A binder at this site had to cover two kinds of surface at once: β-strands bearing hydrophobic and aromatic side chains, and loops in which similar groups sat among charged residues and available backbone. The target was a DUF3211 domain-containing protein from an unclassified Sulfolobus, and the binder was a 117-residue nanobody. Every structure and outcome described here came from computation, with nothing measured experimentally.

Target sequence: MRNRETEYQLFEVINVKPLIVKFSVKDENITLMFYLIPNLVRIEKDQVVSVVSSAIFSVFSDKPRFDDMCDPRKFINKTPIIPEITTIDEGGTEIRVNDKKIIKIKAKITNINVYSDLRDNLGNPCVNVSWIQSINVE

Starting nanobody: QVQLQESGGGLVQPGGSLRLSCAASGSISNVPQSGWYRQAPGKQREPVAISTSGGSTAYAEPVKGRFTISRDNAQNKVYLQMNSLKPEDTAVYYCWLLEFGEIRPSWGQGTQVTVSS

Structure prediction before any mutation:
């Protein structure tokens, strides 16, 4: 019985374009910009390409206000508003692996929980974002 | 990456007025949010005012009714009109802009406002 061998591969980030979505809560219009940042690229001996990524996003509202600060402990006791989201730009991150193969990774947001009574330090509403990643080899 | 420079600070008596200005190195017409923060000696930075490109504004409770944020897109400037100043308004005032496509705001270097007899 043999264990599979995992190798980290060299890669270069060619570009990072944000996934851009918009949604509304009552009369407040919110834009979320989501950046997918590759951390590790792995190849197994059967040539499966795996990319481990982290996400960074920013939120801005057309009607910011000051209120209680974002605190994950407060989310437990609050019912979020779950809006319909509209994708404005699918974005994507392009990387080059081992100076040869170009891979595009994309995120898809599956859900946004909005806690509109909680605000960040710029007056935007607190959100919790659920997402999945897909990989496309050229 | 926009660069910001504040001006208009100084020493003023209680009850007086000052107008702070924040000059941006590039166009602010499509900057969705801008604002002002302040930091008094020994305290954490705190929000003062927010302005959006759509014209909405918000103010921190201690300054409501006394301070007015505005912007001049033609001159790429953001302003803070401060009236009825009090000693507790003494702080370094920082402007900030959050450009479309950026994760974090750009910050100015700050301008000192001192309210004292």
């Amino acid at each position: 019985m043999r264990n599979r061998e995992t190798e980290y591969q060299l890669f270069e980030v060619i570009n990072v374009k944000p996934l851009i979505v918009k949604f509304s809560v009552k009369d407040e219009n919110i834009t979320l910009m989501f950046y997918l940042i590759p951390n590790l690229v792995r190849i197994e001996k059967d040539q499966v390409v795996s990319v481990v990524s982290s996400a960074i996003f920013s939120v801005f509202s057309d009607k910011p206000r000051f209120d209680d600060m974002c605190d994950p402990r407060k989310f437990i006791n609050k019912t979020p508003i779950i809006p319909e989201i509209t994708t404005i730009d699918e974005g994507g991150t392009e990387i080059r692996v081992n100076d040869k193969k170009i891979i595009k990774i994309k995120a898809k947001i599956t859900n946004i929980n909005v806690y509109s009574d909680l605000r960040d330090n710029l007056g935007n509403p607190c959100v919790n974002v659920s997402w999945i990643q897909s990989i496309n080899v050229e | 990456q926009v660069q910001l420079q504040e001006s208009g600070g100084g020493l003023v008596q209680p009850g007086g007025s000052l107008r702070l200005s924040c000059a941006a190195s590039g166009s602010i017409s499509n900057v969705p949010q801008s604002g002002w923060y302040r930091q008094a000696p020994g305290k954490q930075r705190e929000p003062v005012a927010i302005s959006t490109s759509g014209g909405s504004t918000a103010y921190a409770e201690p300054v409501k009714g006394r301070f007015t944020i505005s912007r001049d897109n033609a001159q790429n400037k953001v302003y803070l009109q401060m009236n009825s100043l009090k000693p507790e308004d003494t702080a370094v005032y920082y402007c900030w802009l959050l450009e479309f496509g950026e994760i974090r705001p750009s910050w100015g270097q700050g301008t000192q406002v001192t309210v004292s007899s």

Residues are numbered sequentially along each chain, without an antibody numbering scheme. In the starting model, the binder's CDR3 lay across the target's strands at I20, M33, Y35, I56, S58 and F60, and CDR1 also met F60. CDR2 and framework P47 faced the target loop from D62 to F66, while the binder's Y37, W96 and P105 met a second loop at N121 and L122. Each round modified the parent, meaning the best design so far.

Round 1 made I50T+I103S, and the predicted grip on the target was looser than before. In CDR2, I50 had packed against the target's P64 and F66; threonine kept P64 and hydrogen-bonded to the backbone of L122, but gave up F66. In CDR3, serine only grazed the target's Y35 and I56, which I103 had covered. The new bond probably did not repay the lost nonpolar packing, although the cost could not be divided between the substitutions.

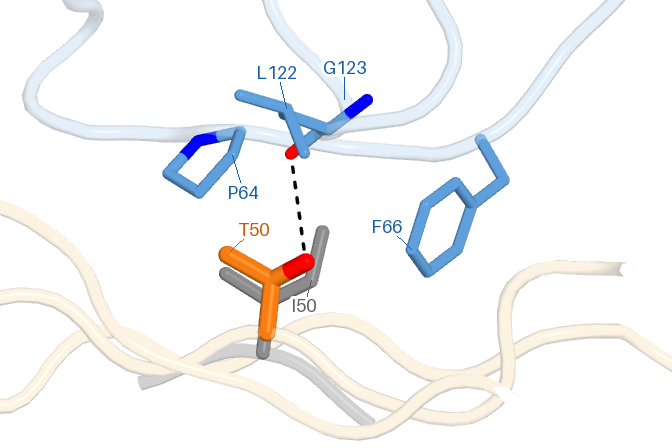
The binder's I50T is shown with the old side chain in gray, the new one in orange, and target residues P64, F66, L122 and G123 in blue. Here and below, any dashes link polar atoms that lie close in one sampled model; the text goes by what most predictions agree on, which may be fewer bonds.

Round 2 combined S56I+Y59I+G101D, which, according to the structural model, greatly decreased binding. No reliable pose emerged. In the parent, CDR2 S56 had hydrogen-bonded to the backbone of the target's D62, Y59 had brushed F66, and the backbone of CDR3 G101 had bonded to Y35. Losing a hydroxyl or bringing a charge near the hydrophobic strands could each have hurt.

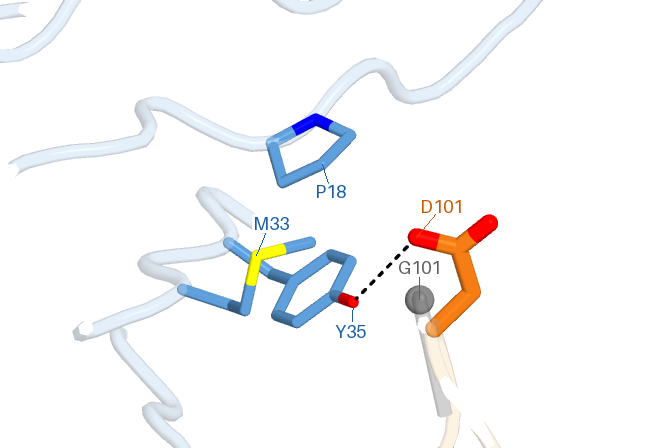
G101D is shown with target residues P18, M33 and Y35.

In round 3, scoring of S56Q+W96H+I103F placed it far below the parent, again without a trustworthy pose. The binder's short S56 became longer, W96 on the target's L122 became smaller and more polar, and I103 on the target's Y35 and I56 became a bulky ring. Three separate contacts were altered, so none could be singled out.

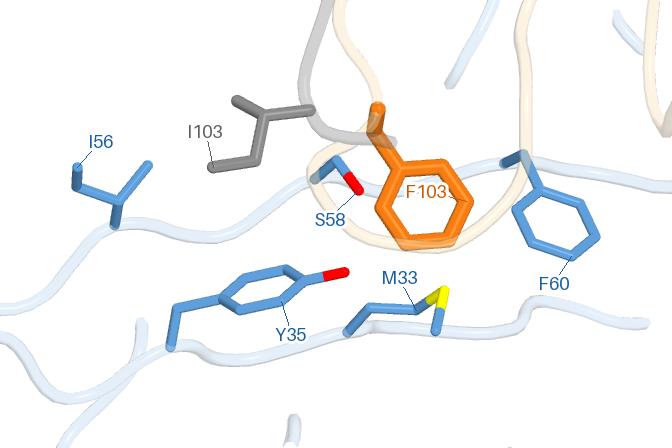
I103F, laid onto the parent's pose, is shown with target residues M33, Y35, I56, S58 and F60.

For I50F+S56D in round 4, the expected effect on affinity was strongly detrimental. The model could not place this variant with confidence. Phenylalanine may have crowded the space against the target's P64 and F66, and aspartate would have replaced a hydrogen-bond donor with a negative charge near the target's acidic D62.

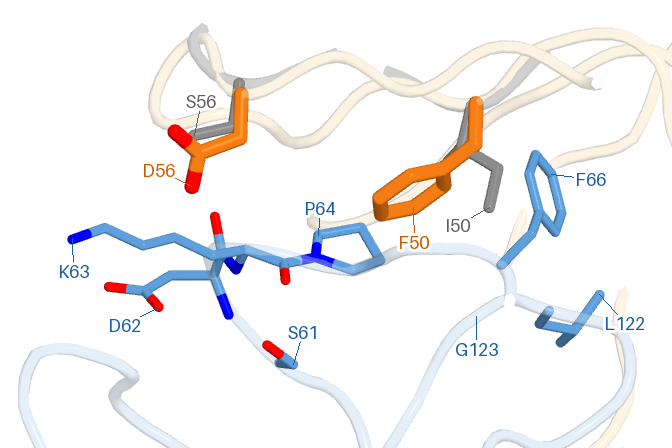
I50F and S56D, laid onto the parent's pose, are shown with the target's S61 to P64, F66, L122 and G123.

When Y59D was introduced alone in round 5, binding was predicted to weaken sharply, and no dependable pose was found. The binder's Y59 had made only marginal contact with the target's F66, so the contacts did not explain a loss this large.

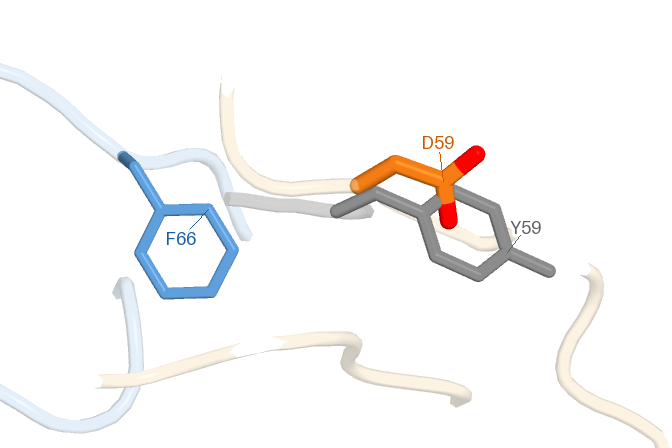
Y59D is shown with the target's F66.

Following I50V in round 6, the binder was expected to hold the target more tightly. Valine packed on the target's P64 and F66 just as isoleucine had, with one carbon fewer. Elsewhere, the binder's T52 gained packing on D62, and its I103 on F57. The smaller side chain may have let the surfaces settle together while keeping the contact nonpolar. This variant became the parent.

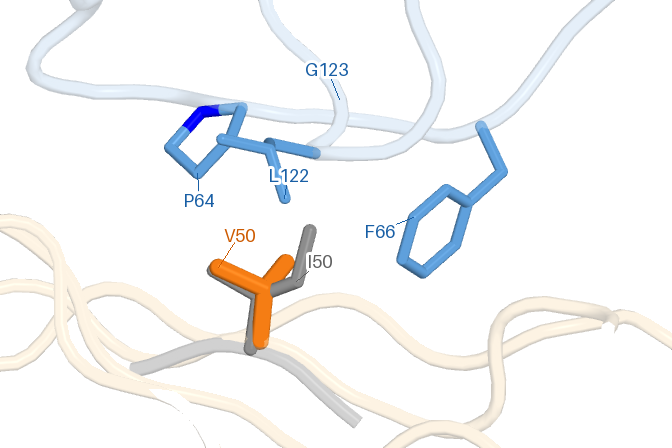
I50V is shown with target residues P64, F66, L122 and G123.

Round 7 made L98M+G101F in CDR3, and the modelled grip was tighter than before. L98 had hardly reached the target's F60 and L122, whereas the longer, flexible methionine packed on both. F101 gave up glycine's backbone bond to Y35 but laid its ring on the target's P18, I20 and M33. The binder's F100 lost contact with I20, and I103 with F57. Added hydrophobic burial plausibly outweighed these losses, though this round did not separate the substitutions. Both were carried forward.

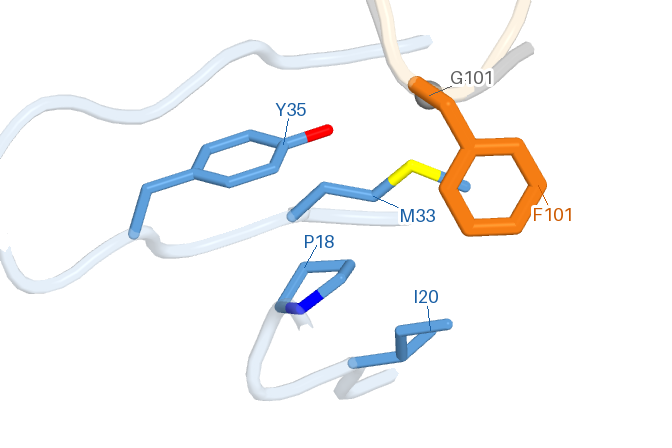
G101F is shown with target residues P18, I20, M33 and Y35.

Round 8 tested P32I in CDR1, which the structural model indicated would greatly decrease binding. Isoleucine still packed on the target's F60, but the binder's Q33 lost its packing there and M98 lost L122. Backbone hydrogen bonds from the binder's S56 to D62 and from F101 to Y35 appeared without rescuing the design. Proline's rigidity may have been holding CDR1 in a shape that suited the neighboring contacts.

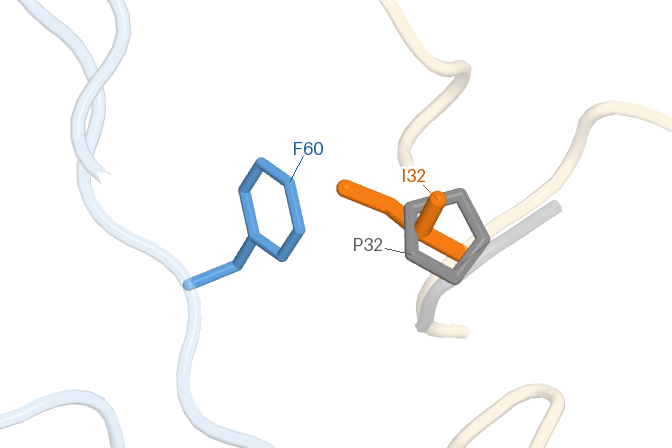
P32I is shown with the target's F60.

Scoring of V50I+F100I+E102R in round 9 placed it below the parent. I50 met the same target residues as valine, while I100 kept M33 but lost the contact that the ring had made with F60. The binder's R102, like the glutamate before it, only skimmed Y35, S58 and F60, and its S56 regained the bond to D62. Undoing the gain from round 6 and uncovering part of F60 were both plausible costs; the charge reversal could not be judged separately.

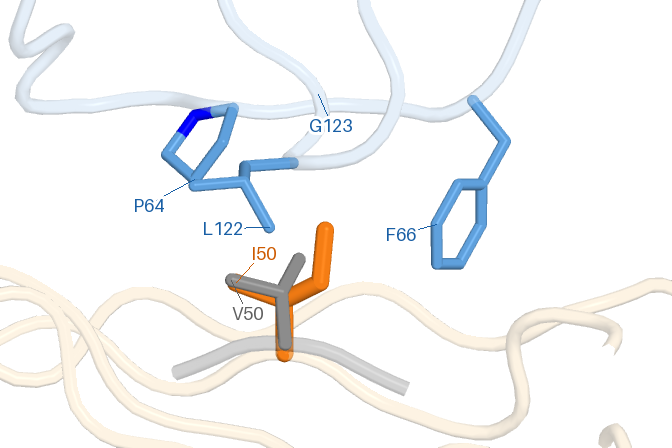
V50I is shown with target residues P64, F66, L122 and G123.

The predicted effect of S56D+I103L on affinity, in round 10, was severely detrimental, with no credible pose. In this parent the binder's S56 only loosely bordered the target's D62, K63 and P64, while I103 packed on the target's Y35 and I56. Aspartate may have been repelled by D62, or leucine's different branching may have fitted the strands poorly.

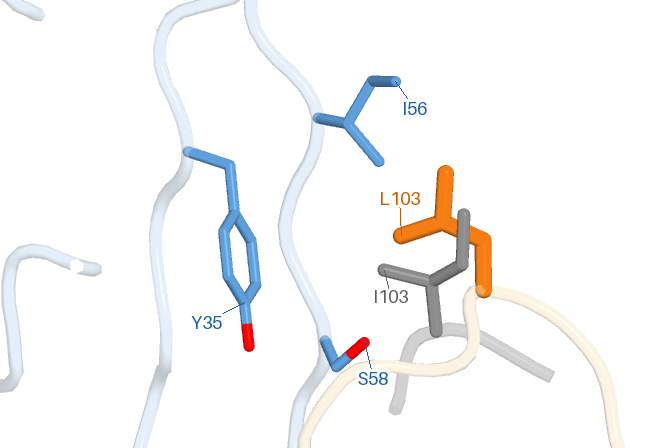
I103L is shown with target residues Y35, I56 and S58.

With Y59F introduced in round 11, binding was expected to stay about the same. Either ring made only glancing contact with the target's F66, suggesting that the hydroxyl contributed little. The parent was retained.

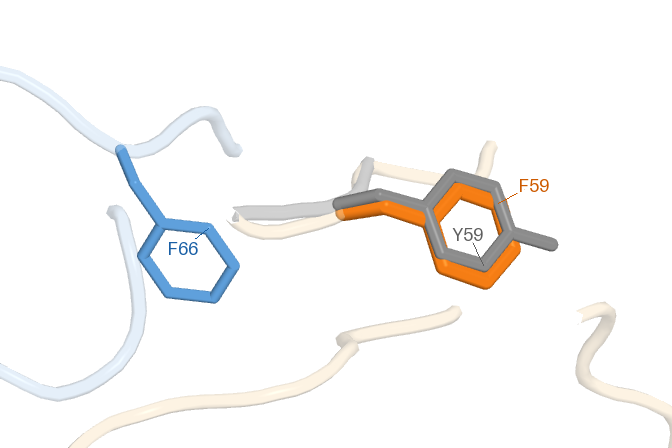
Y59F is shown with the target's F66.

Following F101I in round 12, the binder was predicted to bind much less tightly. The ring's packing on the target's P18, I20 and M33 disappeared, and isoleucine merely brushed Y35. The binder's F100 picked up T31 and its S56 bonded to D62, but these did not compensate. Hydrophobicity alone seemed insufficient here, probably because a short, branched side chain could not span the patch.

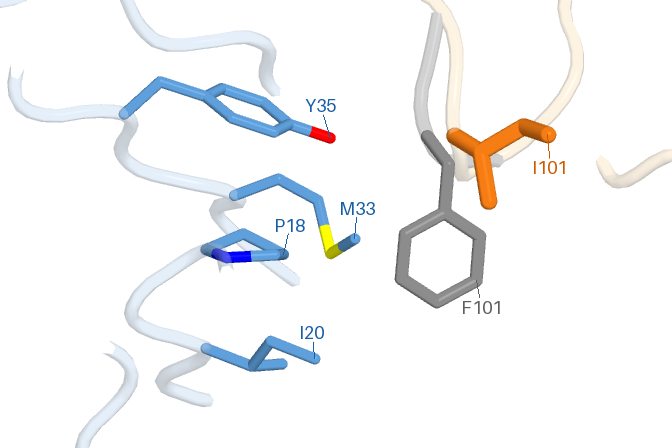
F101I is shown with target residues P18, I20, M33 and Y35.

Round 13 repeated Y59D on the current parent, and the computed grip was no tighter or looser than before. Aspartate stayed at the fringe of the target's F66, while the binder's neighboring A60 gained packing on that ring. The contrast with round 5 suggested that the substitutions acquired since then had made the pose more tolerant, or that the earlier result partly reflected uncertainty in the prediction. Y59 was kept.

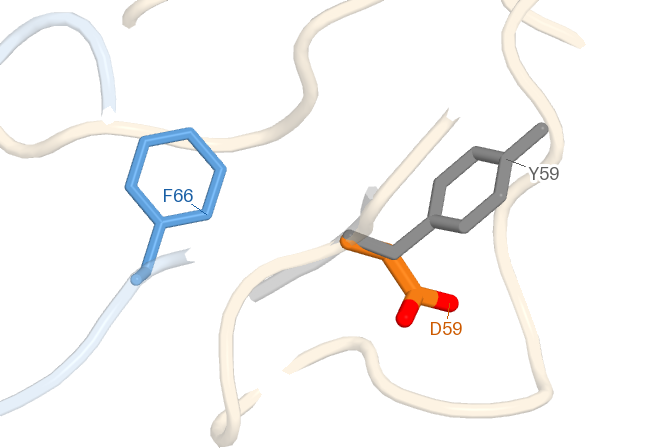
Y59D is shown with the target's F66.

In round 14, F101N decreased binding according to the structural model. Asparagine lay at the edge of the target's M33 and Y35 and replaced none of the ring's packing. Together with round 12, this supported a contribution from F101 itself, though the contacts did not explain why the polar residue cost less than isoleucine.

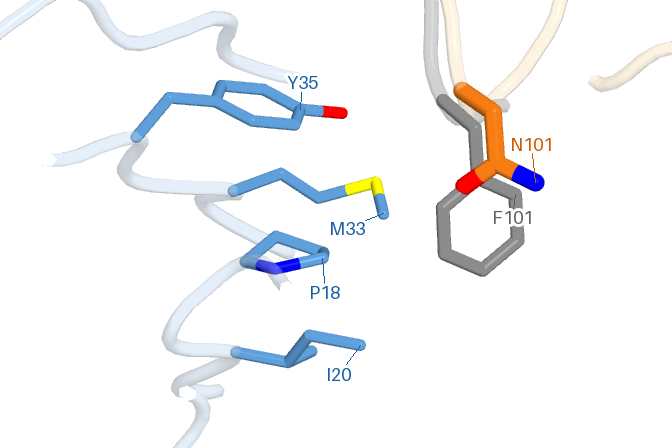
F101N is shown with target residues P18, I20, M33 and Y35.

Scoring of Q33L+T52S+F100Y in round 15 placed it above the parent. In CDR1, Q33 had packed on the target's F60 and hydrogen-bonded to N124 and the backbone of S61; leucine surrendered both bonds but packed on F60 and P64. In CDR2, S52 kept threonine's packing on D62 and P64 and added a bond to the D62 backbone. Y100 preserved the aromatic contact with the target's M33 and F60. The binder's S56 also gained packing on K63, and the backbone of E102 bonded to the target's S58. Broader nonpolar cover and a well-placed hydroxyl may both have helped, but none of the three was isolated. All passed into the new parent.

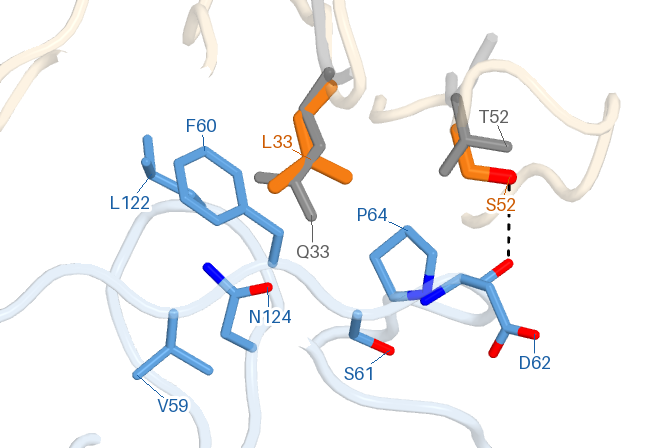
Q33L and T52S are shown with the target's V59 to D62, P64, L122 and N124.

For the reversions V50I+M98L+Y100F in round 16, the expected effect on affinity was strongly detrimental. I50 still packed on the target's P64 and F66, and L98 on F60 and L122, but F100 retained only M33 and lost F60. The binder's E102 lost its backbone bond to S58, while its A58 gained contact with F66. Three conservative changes apparently added up to a poorer fit, with only position 50 having been compared alone.

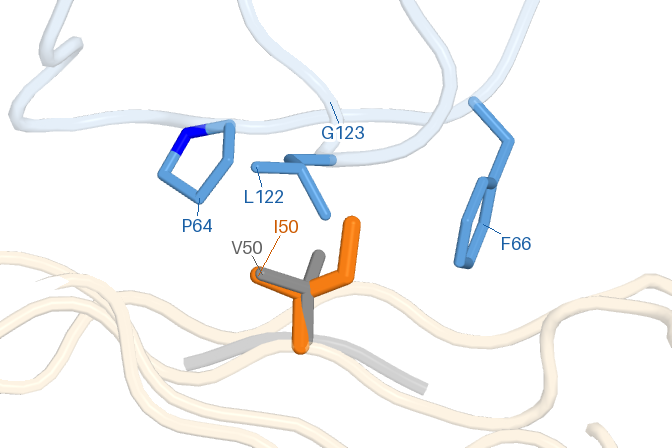
V50I is shown with target residues P64, F66, L122 and G123.

When V50D was introduced in round 17, binding was predicted to weaken drastically, and no convincing pose remained. Valine had rested on the target's P64 and F66. A carboxylate in its place would probably have had to shed water against two nonpolar rings that offered nothing to offset its charge.

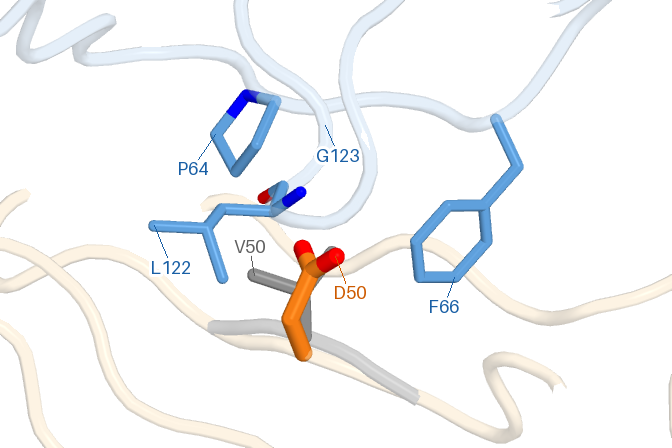
V50D, laid onto the parent's pose, is shown with target residues P64, F66, L122 and G123.

The best design overall came from round 15 and carried Q33L+I50V+T52S+L98M+F100Y+G101F. It ranked far above the starting nanobody, with a confidently predicted interface.

Final nanobody: QVQLQESGGGLVQPGGSLRLSCAASGSISNVPLSGWYRQAPGKQREPVAVSSSGGSTAYAEPVKGRFTISRDNAQNKVYLQMNSLKPEDTAVYYCWLMEYFEIRPSWGQGTQVTVSS

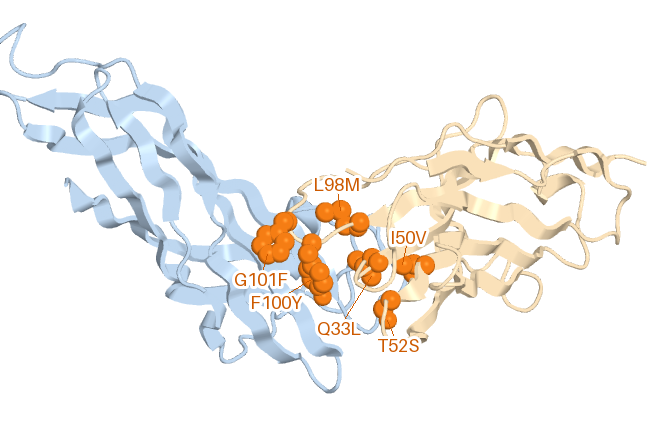
The whole final complex is shown with the target in pale blue, the binder in pale orange, and side chains that differ from the start as orange spheres.

The predictions favored hydrophobic side chains closely matched in size to each part of this target. The clearest preferences were a small nonpolar valine at binder position 50 against the target's P64 and F66, an aromatic ring at 101 across P18, I20 and M33, and proline at 32 beside F60. With less direct evidence, they favored surrounding the target's F60 with the binder's L33, M98 and Y100, and placing a small hydroxyl at 52 to reach the D62 backbone. The binder's Y37 on N121, P47 on F66 and W96 on L122 persisted from the start, as did I103 on the target's Y35 and I56.

The predictions argued against charge or extra bulk at binder position 50, against isoleucine or asparagine at 101, and against trading nonpolar packing for hydrogen bonds. Every variant that altered the binder's S56 or I103 fared worse, but always alongside other substitutions, so keeping them was a precaution. Position 59 was peripheral and tolerated change in a later parent, although aspartate there had been costly in the starting design.